The target is a polyketide cyclase/dehydrase/lipid transport protein from Actinomycetes.

Target sequence: MTRDSRHISVTIERPAADVYTYAADPSNLPQWAAGLANSAVEFDDGEWVAESPMGRVRVSFARRNDFGVLDHTVTLPSGESVFNPLRVISYGDSCEVVFTVRRRPSMTEAEFDSDADAVSRDLASLKRRCEAH

Starting nanobody, numbered sequentially along its chain: EVQLVESGGGLVQTGDSLRLSCAASGSISRIYLMAWFRQAPGKQRELVARVSRGGSTDYADFAKVRFTISRDTAKQTVYLQMSSLRPEDTAVYYCAVLSLAKTYWGQGTQVTVSS

The two are predicted to dock like this:
């Protein structure tokens, strides 16, 4: 079985603790986690539940922690889940944010590249928002 | 900005086939679901079919036998192959894409099936 991963990262010129606090705050998640904004979204005990015309989507984050862990699982209406490792790693007065993209067996190389590109854009958005405040 | 453009609609006769396509352009975050909806005159918009990023598909009862949804993720495109069309399939067909919790909609393409 062949497994393949890409670790997409961005450097954010803000302390790790500040970036983690911003990114982990339920009130901020819709701003940088593309697709949560302006939906009928409920947050309950670490889980976002979004009702959409395409069905109910759940996003479950790792519990609040001091280790920079923002790992989360997206659960689709089919019951399919997508686990997204996401870490905030201290780097002096700055931090590195790392999102791990995993290639599923059914993905072509082009699909994997497209997924990685989308993640890179999401991380760039997080960087812009953190550095604006 | 995300734009969804449907194509492939038109006027056909009962029993005909059509293939709809919908191409997404612009900066889209990760796509989790792609779908087709339809809206007949005087009716509410209804799900026809959806496909997940893992390839799992789901169909409305009226579509299960006659319609097939598929996607080309590299082209950010979703397709609906419609077979054995009936007059009751007459509707505007809309493409939809879900990025996490946000749904993007196309402008729609008209499908008209005559007796």
């Amino acid at each position: 079985m062949t497994r393949d991963s890409r670790h997409i990262s961005v450097t954010i010129e803000r302390p790790a603790a500040d970036v983690y606090t911003y990114a982990a705050d339920p009130s901020n998640l819709p701003q940088w986690a593309a697709g949560l904004a302006n939906s009928a979204v409920e947050f309950d005990d670490g889980e976002w539940v979004a009702e959409s015309p395409m069905g109910r989507v759940r996003v479950s984050f790792a519990r609040r922690n001091d280790f920079g862990v923002l790992d989360h699982t997206v659960t689709l209406p089919s019951g399919e889940s997508v686990f997204n490792p996401l870490r905030v790693i201290s780097y002096g007065d700055s931090c590195e944010v790392v999102f791990t993209v995993r290639r599923r067996p059914s993905m072509t190389e082009a699909e994997f590249d497209s997924d990685a590109d989308a993640v890179s854009r999401d991380l760039a958005s997080l960087k812009r928002r953190c550095e604006a405040h | 900005e995300v734009q969804l453009v449907e194509s492939g609609g038109g006027l056909v006769q009962t029993g005909d086939s059509l293939r709809l396509s919908c191409a997404a352009s612009g900066s889209i975050s990760r796509i989790y679901l792609m779908a087709w909806f339809r809206q007949a005159p005087g009716k509410q918009r209804e799900l026809v079919a959806r496909v997940s990023r893992g390839g799992s598909t789901d169909y409305a009862d009226f579509a299960k036998v006659r319609f097939t949804i598929s996607r080309d993720t590299a082209k950010q495109t979703v397709y609906l192959q419609m077979s054995s069309l009936r007059p009751e399939d007459t509707a505007v067909y809309y493409c939809a894409v879900l990025s996490l919790a946000k749904t993007y909609w196309g402008q729609g393409t008209q499908v008209t099936v005559s007796s």

All structures and outcomes here are computed predictions, and none has been confirmed by experiment.

## Round 1

Q: What verdict would you give arginine in place of the binder's Gly54?

A: Neutral; predicted binding is about flat, and the starting sequence remains the working design. This CDR2 arginine keeps glycine's backbone hydrogen bond to target Glu80 and adds a salt bridge to it. It also lies against target Arg104, where repulsion may cancel the benefit.

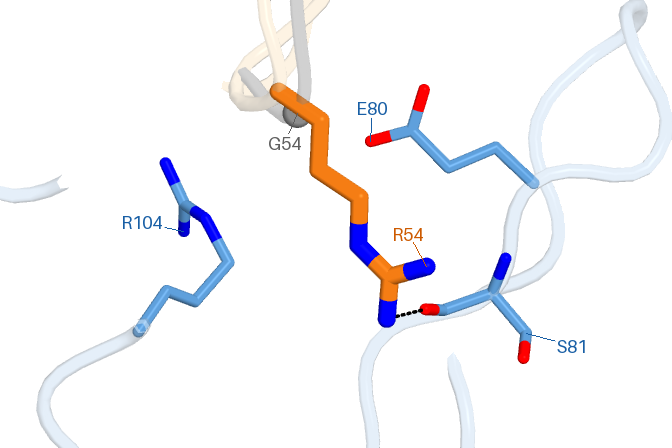
Arginine in place of Gly54 beside target Glu80, Ser81 and Arg104, with the old side chain gray, the new one orange and target residues blue. Throughout, dashed lines are the polar contacts of just the one model drawn; the text follows the consensus of the predictions, so the two can differ.

## Round 2

Q: Which way does affinity shift with tyrosine in place of Val97, asparagine in place of Ala101 and phenylalanine in place of Leu98, all in the binder's CDR3?

A: Sharply downward, by prediction. Val97 and Leu98 lie by target Met54, while Ala101 meets target Gly35, Leu36 and Ser39. Larger side chains may crowd this patch, but the variant has no reliable placement to show it.

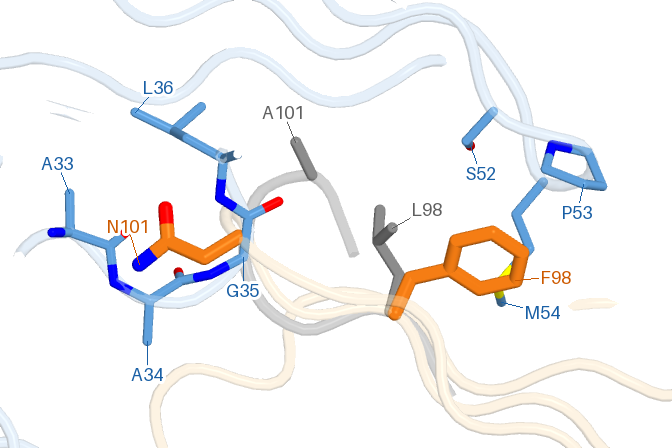
Asn101 and Phe98 overlaid on the earlier pose, near target Gly35, Leu36 and Met54.

## Round 3

Q: Would leucine in place of the binder's Gly54 tighten or loosen the grip?

A: Tighten it, in the model, and this becomes the working design. Leucine gives up the backbone hydrogen bond to target Glu80 but nestles against target Glu80, Val82 and Arg104. It probably fills the space without the repulsion arginine brings.

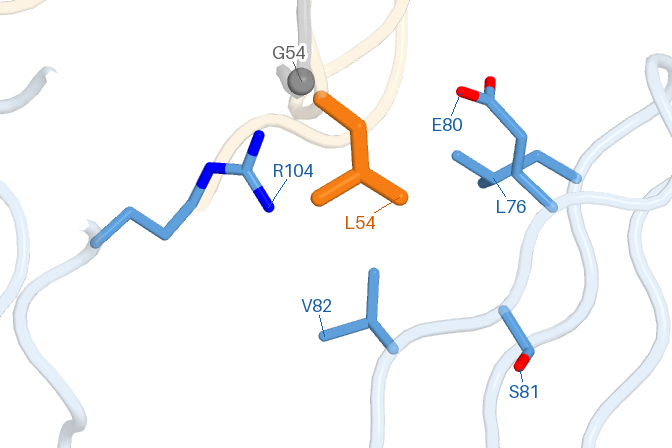
Leucine in place of Gly54 among target Glu80, Val82 and Arg104.

## Round 4

Q: Does the binder gain or lose affinity with phenylalanine in place of Tyr32, methionine in place of Leu33 and aspartate in place of Ala101?

A: It is predicted to lose a great deal. Phenylalanine lacks the hydroxyl with which Tyr32, in CDR1, can bond to target Asn84, and aspartate puts charge where alanine touches target Leu36. Either could hurt, but no dependable complex emerges.

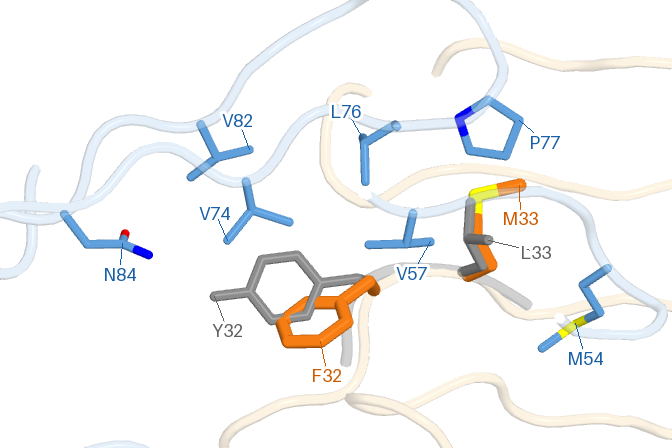
Phe32 and Met33 overlaid on the earlier pose, near target Met54, Pro77 and Asn84.

## Round 5

Q: Would tyrosine in place of Arg30, leucine in place of Ala35 and glycine in place of Ser56 mature the binder's affinity?

A: No, predicted affinity erodes badly, and the binding position becomes uncertain. Arg30, in CDR1, bonds to target Asn84 and forms a salt bridge with target Asp115, which tyrosine cannot do. That is a plausible cause, though the other changes may contribute.

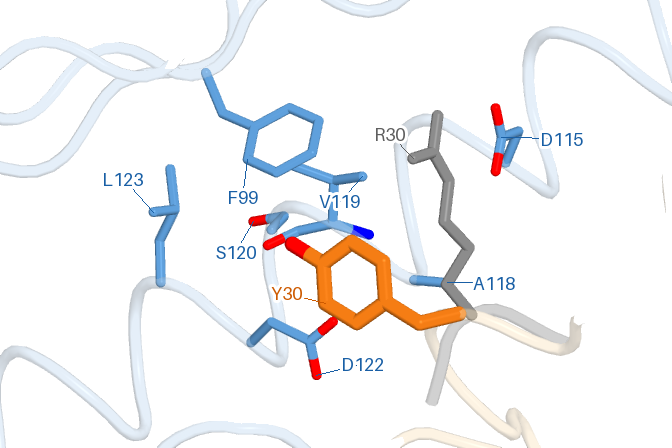
Tyr30 overlaid on the earlier pose, near target Phe99, Asp115 and Val119.

## Round 6

Q: How would you judge leucine in place of Ile28, asparagine in place of Tyr32 and glycine in place of Ala96 in the binder?

A: Very unfavourably; computed binding falls and the nanobody shifts. Asn32 only grazes target Met54, whereas tyrosine covers target Val74, Leu76 and Val82. Leu28 and Gly96 make no lasting contact, and binder Arg30 loses its salt bridge. Removing the ring may help unseat CDR1.

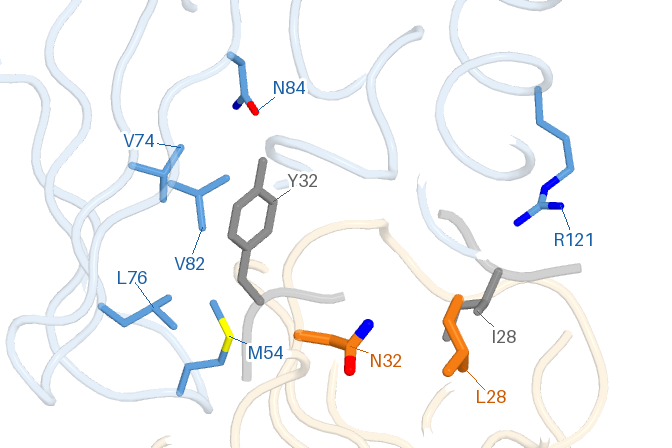
Asn32 and Leu28 with target Val74, Leu76, Val82 and Arg121.

## Round 7

Q: In which direction does valine in place of the binder's Leu100 move affinity?

A: Neither; predicted affinity is about unchanged, and leucine stays. The shorter CDR3 side chain leaves target Val59 and Val74 and settles on target Gly35 and Leu36, apparently an even trade.

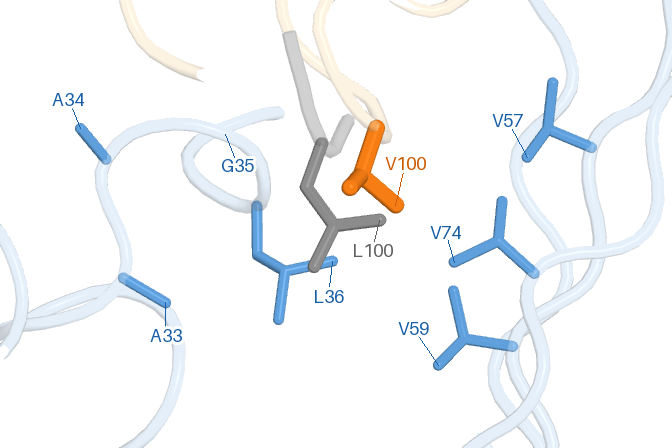
Valine in place of Leu100 near target Gly35, Leu36, Val59 and Val74.

## Round 8

Q: Does the grip tighten or loosen with glycine in place of Leu54, arginine in place of Ser99 and glutamate in place of Thr103 in the binder?

A: The modelled grip loosens greatly, leaving no trustworthy pose. Glycine undoes the packing gained in round 3. The CDR3 changes add charges near target Ala34, Pro53 and Met54, a nonpolar surface that may suit them poorly.

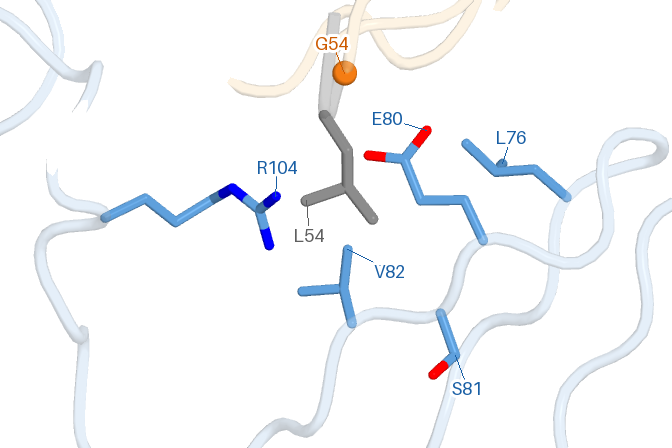
Glycine in place of Leu54 near target Glu80, Val82 and Arg104.

## Round 9

Q: Does the binder gain or lose affinity with methionine in place of Leu33 and isoleucine in place of Thr103?

A: Neither; predicted affinity is roughly conserved, and the pair is not kept. Met33 extends leucine's contacts to target Leu76, and Ile103 rests on target Pro53 and Met54. Contacts lost by binder Arg50 and Lys102 may offset this. Methionine alone therefore seems unlikely to explain round 4.

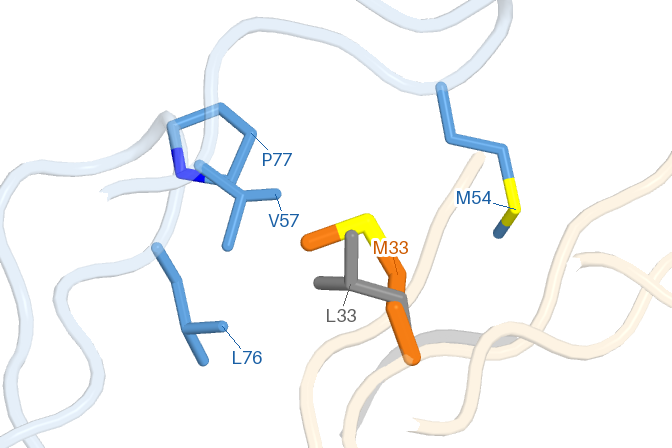
Methionine in place of Leu33 near target Met54, Leu76 and Pro77.

## Round 10

Q: Are lysine in place of Arg30, serine in place of Tyr32 and valine in place of Ala35 affinity-maturing changes for the binder?

A: No, computed affinity drops steeply, with no settled pose. Lysine keeps the charge but may not reach both target Asn84 and Asp115, and serine is too small to cover tyrosine's hydrophobic patch. Their effects cannot be separated from valine's.

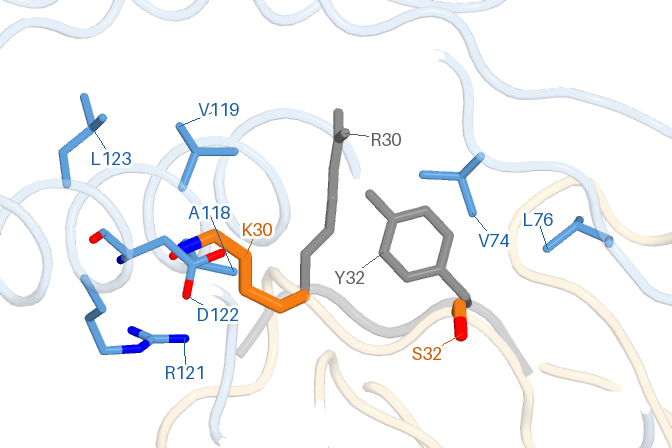
Lys30 and Ser32 overlaid on the earlier pose, near target Val74, Leu76 and Val119.

## Round 11

Q: What is the verdict on proline in place of the binder's Leu33 and serine in place of its Ala35?

A: Strongly unfavourable for predicted binding. Both original residues touch target Met54. Proline may distort the backbone and serine adds polarity beside a greasy side chain, though no reliable structure tests either idea.

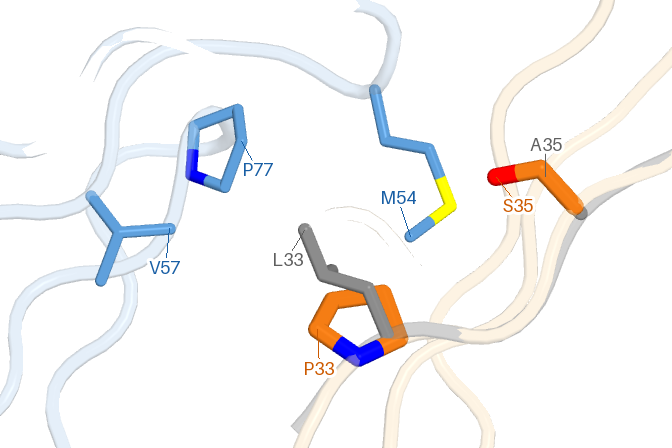
Pro33 and Ser35 overlaid on the earlier pose, near target Met54, Val57 and Pro77.

## Round 12

Q: Which way does glycine in place of the binder's Ala101 shift affinity?

A: Neither way; computed affinity holds about level, and alanine stays. Glycine loses contact with target Leu36 but retains the backbone hydrogen bond to target Ser39, suggesting that the methyl group adds little.

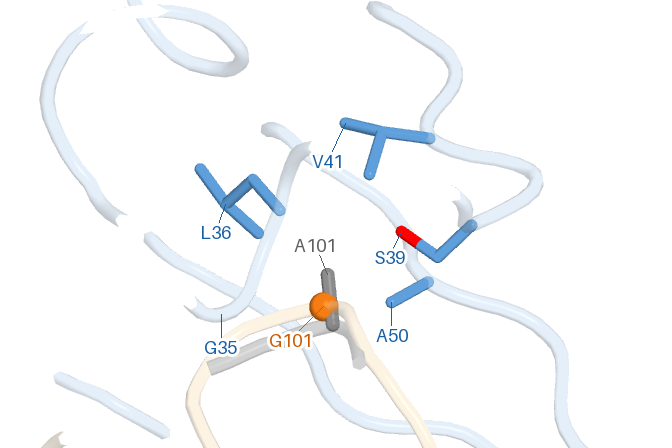
Glycine in place of Ala101 near target Gly35, Leu36 and Ser39.

## Round 13

Q: Would methionine in place of the binder's Tyr32 and glycine in place of its Leu54 tighten or loosen the grip?

A: Loosen it greatly, the model predicts. Met32 retains target Leu76 but loses target Val74, Val82 and the bond to Asn84, while Gly54 makes only glancing contact. Both original side chains lean on target Val82, so stripping that shared patch probably costs dearly.

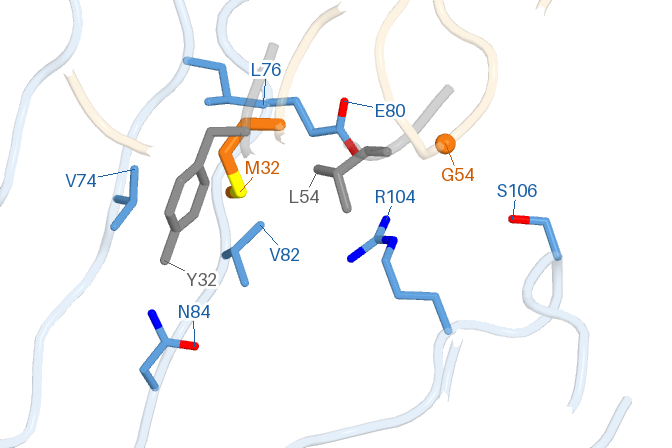
Met32 and Gly54 with target Leu76, Glu80, Val82 and Asn84.

## Round 14

Q: Does the binder gain or lose affinity with lysine in place of Ser27, valine in place of Arg53 and asparagine in place of Ser56?

A: It gains predicted affinity, and all three enter the working design. Lys27 lies against target Arg121 and Asn56 against target Glu80, which the serines only brush. Val53 gives up a salt bridge to target Asp115 and contact with Val82, but its backbone bonds to target Arg104. Removing a positive charge near that arginine may help, though no change is tested alone.

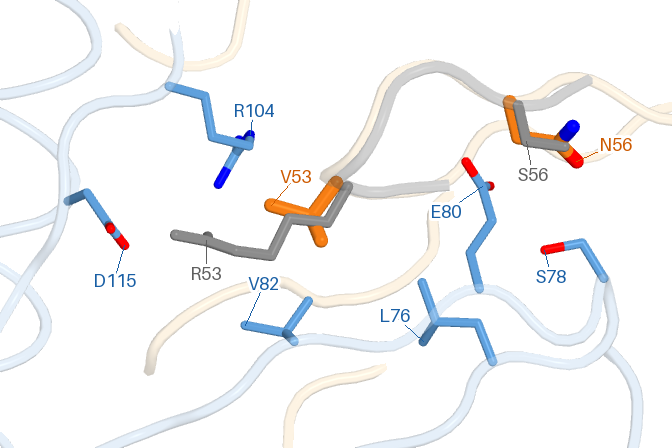
Val53 and Asn56 near target Glu80, Arg104 and Asp115.

## Round 15

Q: Would isoleucine in place of the binder's Ala35 and phenylalanine in place of its Leu98 mature affinity?

A: Yes, predicted affinity improves, and both join the working design. Ile35 offers target Met54 a larger hydrophobic partner. Phe98 keeps leucine's contacts with target Met54 and Val57 and adds Gly35. Binder Thr103 and Trp105 also meet that methionine as Leu33 leaves it, so the pair probably repacks this patch more snugly.

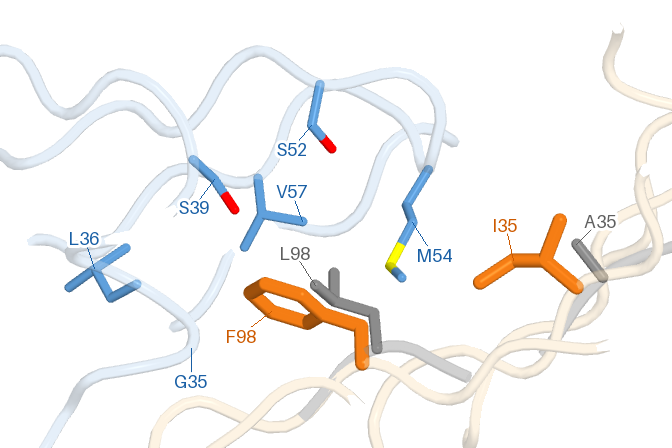
Phe98 and Ile35 near target Gly35, Met54 and Val57.

## Round 16

Q: What verdict do histidine in place of the binder's Tyr32 and tryptophan in place of its Phe98 receive?

A: Highly unfavourable; predicted binding drops, with no convincing placement. Histidine is shorter and more polar than tyrosine, and tryptophan may overfill the space by target Met54 and Val57. Either could be responsible.

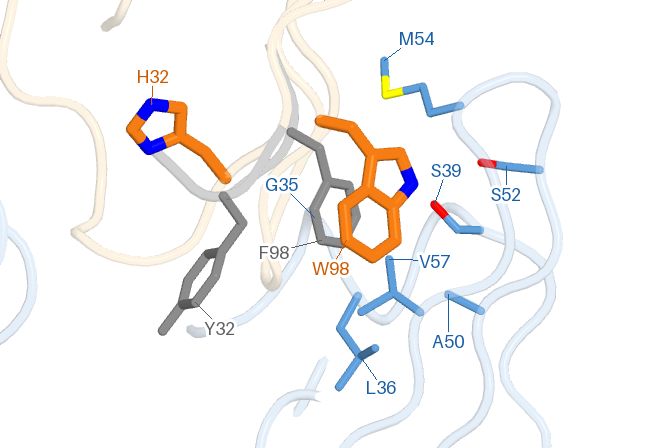
Trp98 and His32 overlaid on the earlier pose, with target Gly35, Met54 and Val57.

## Round 17

Q: In which direction does asparagine in place of the binder's Ile28 move affinity?

A: Far downward, by prediction. The backbone bond to target Arg121 survives, so direct contacts do not explain it. Binder Arg30, however, loses its packing against target Asp115, Ala118 and Val119, suggesting that isoleucine helps shape CDR1.

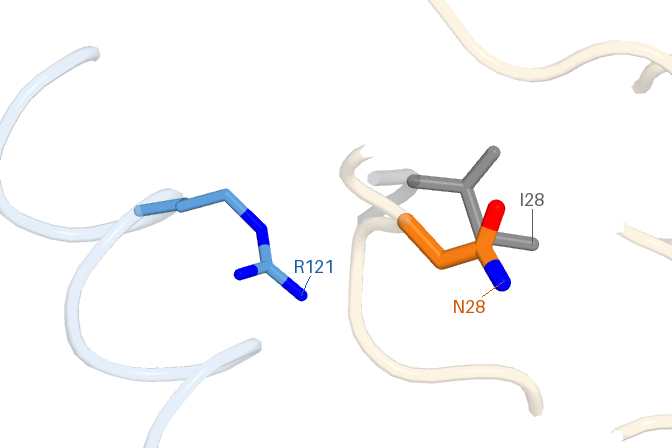
Asparagine in place of Ile28 beside target Arg121.

## Round 18

Q: Do valine in place of Ile28, tyrosine in place of Leu54 and lysine in place of Ser99 tighten or loosen the binder's grip?

A: They loosen the modelled grip severely, and no firm pose results. Valine may support CDR1 less well, tyrosine may crowd leucine's niche, and lysine brings charge near target Gly35 and Leu36. The cause remains unresolved.

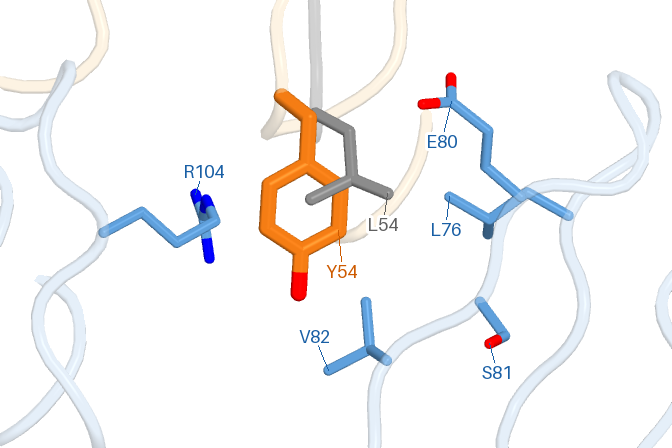
Tyr54 overlaid on the earlier pose, near target Leu76, Glu80, Val82 and Arg104.

## What the predictions favor

The best design comes from round 15 and is predicted to bind far better than the start. It carries the new residues Lys27, Ile35, Val53, Leu54, Asn56 and Phe98.

Final sequence: EVQLVESGGGLVQTGDSLRLSCAASGKISRIYLMIWFRQAPGKQRELVARVSVLGNTDYADFAKVRFTISRDTAKQTVYLQMSSLRPEDTAVYYCAVFSLAKTYWGQGTQVTVSS

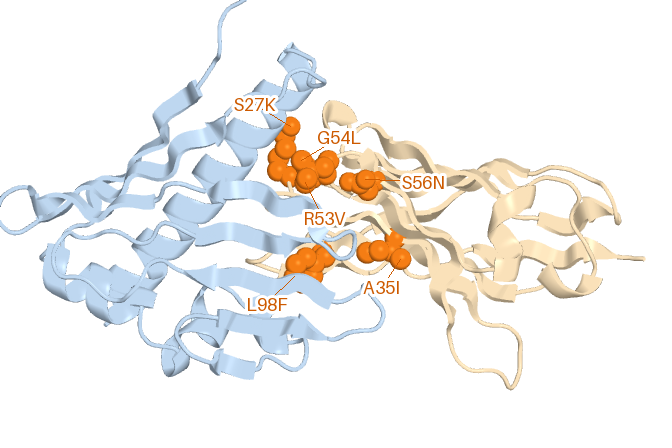
The final complex, with the target pale blue, the binder pale orange and side chains that differ from the start as orange spheres.

The predictions favor keeping the binder's CDR1 core: hydrophobic Ile28, Arg30 reaching target Asn84 and Asp115, and Tyr32 covering target Val74, Leu76 and Val82 while bonding to Asn84. Only Ile28 is tested alone, but every variant replacing any of them fares far worse.

In CDR2, they favor an uncharged, medium-sized hydrophobe at binder position 54, with Val53 and Asn56 supported as a set with Lys27. Around target Met54, they favor close nonpolar packing from binder Ile35, Phe37 and Phe98. Binder positions 100 and 101 bond through their backbones and tolerate smaller side chains.

They weigh against a polar residue at binder position 28 and, less certainly because the changes come in groups, against replacing Tyr32, proline at 33, tryptophan at 98 and added charges at 99, 101 or 103.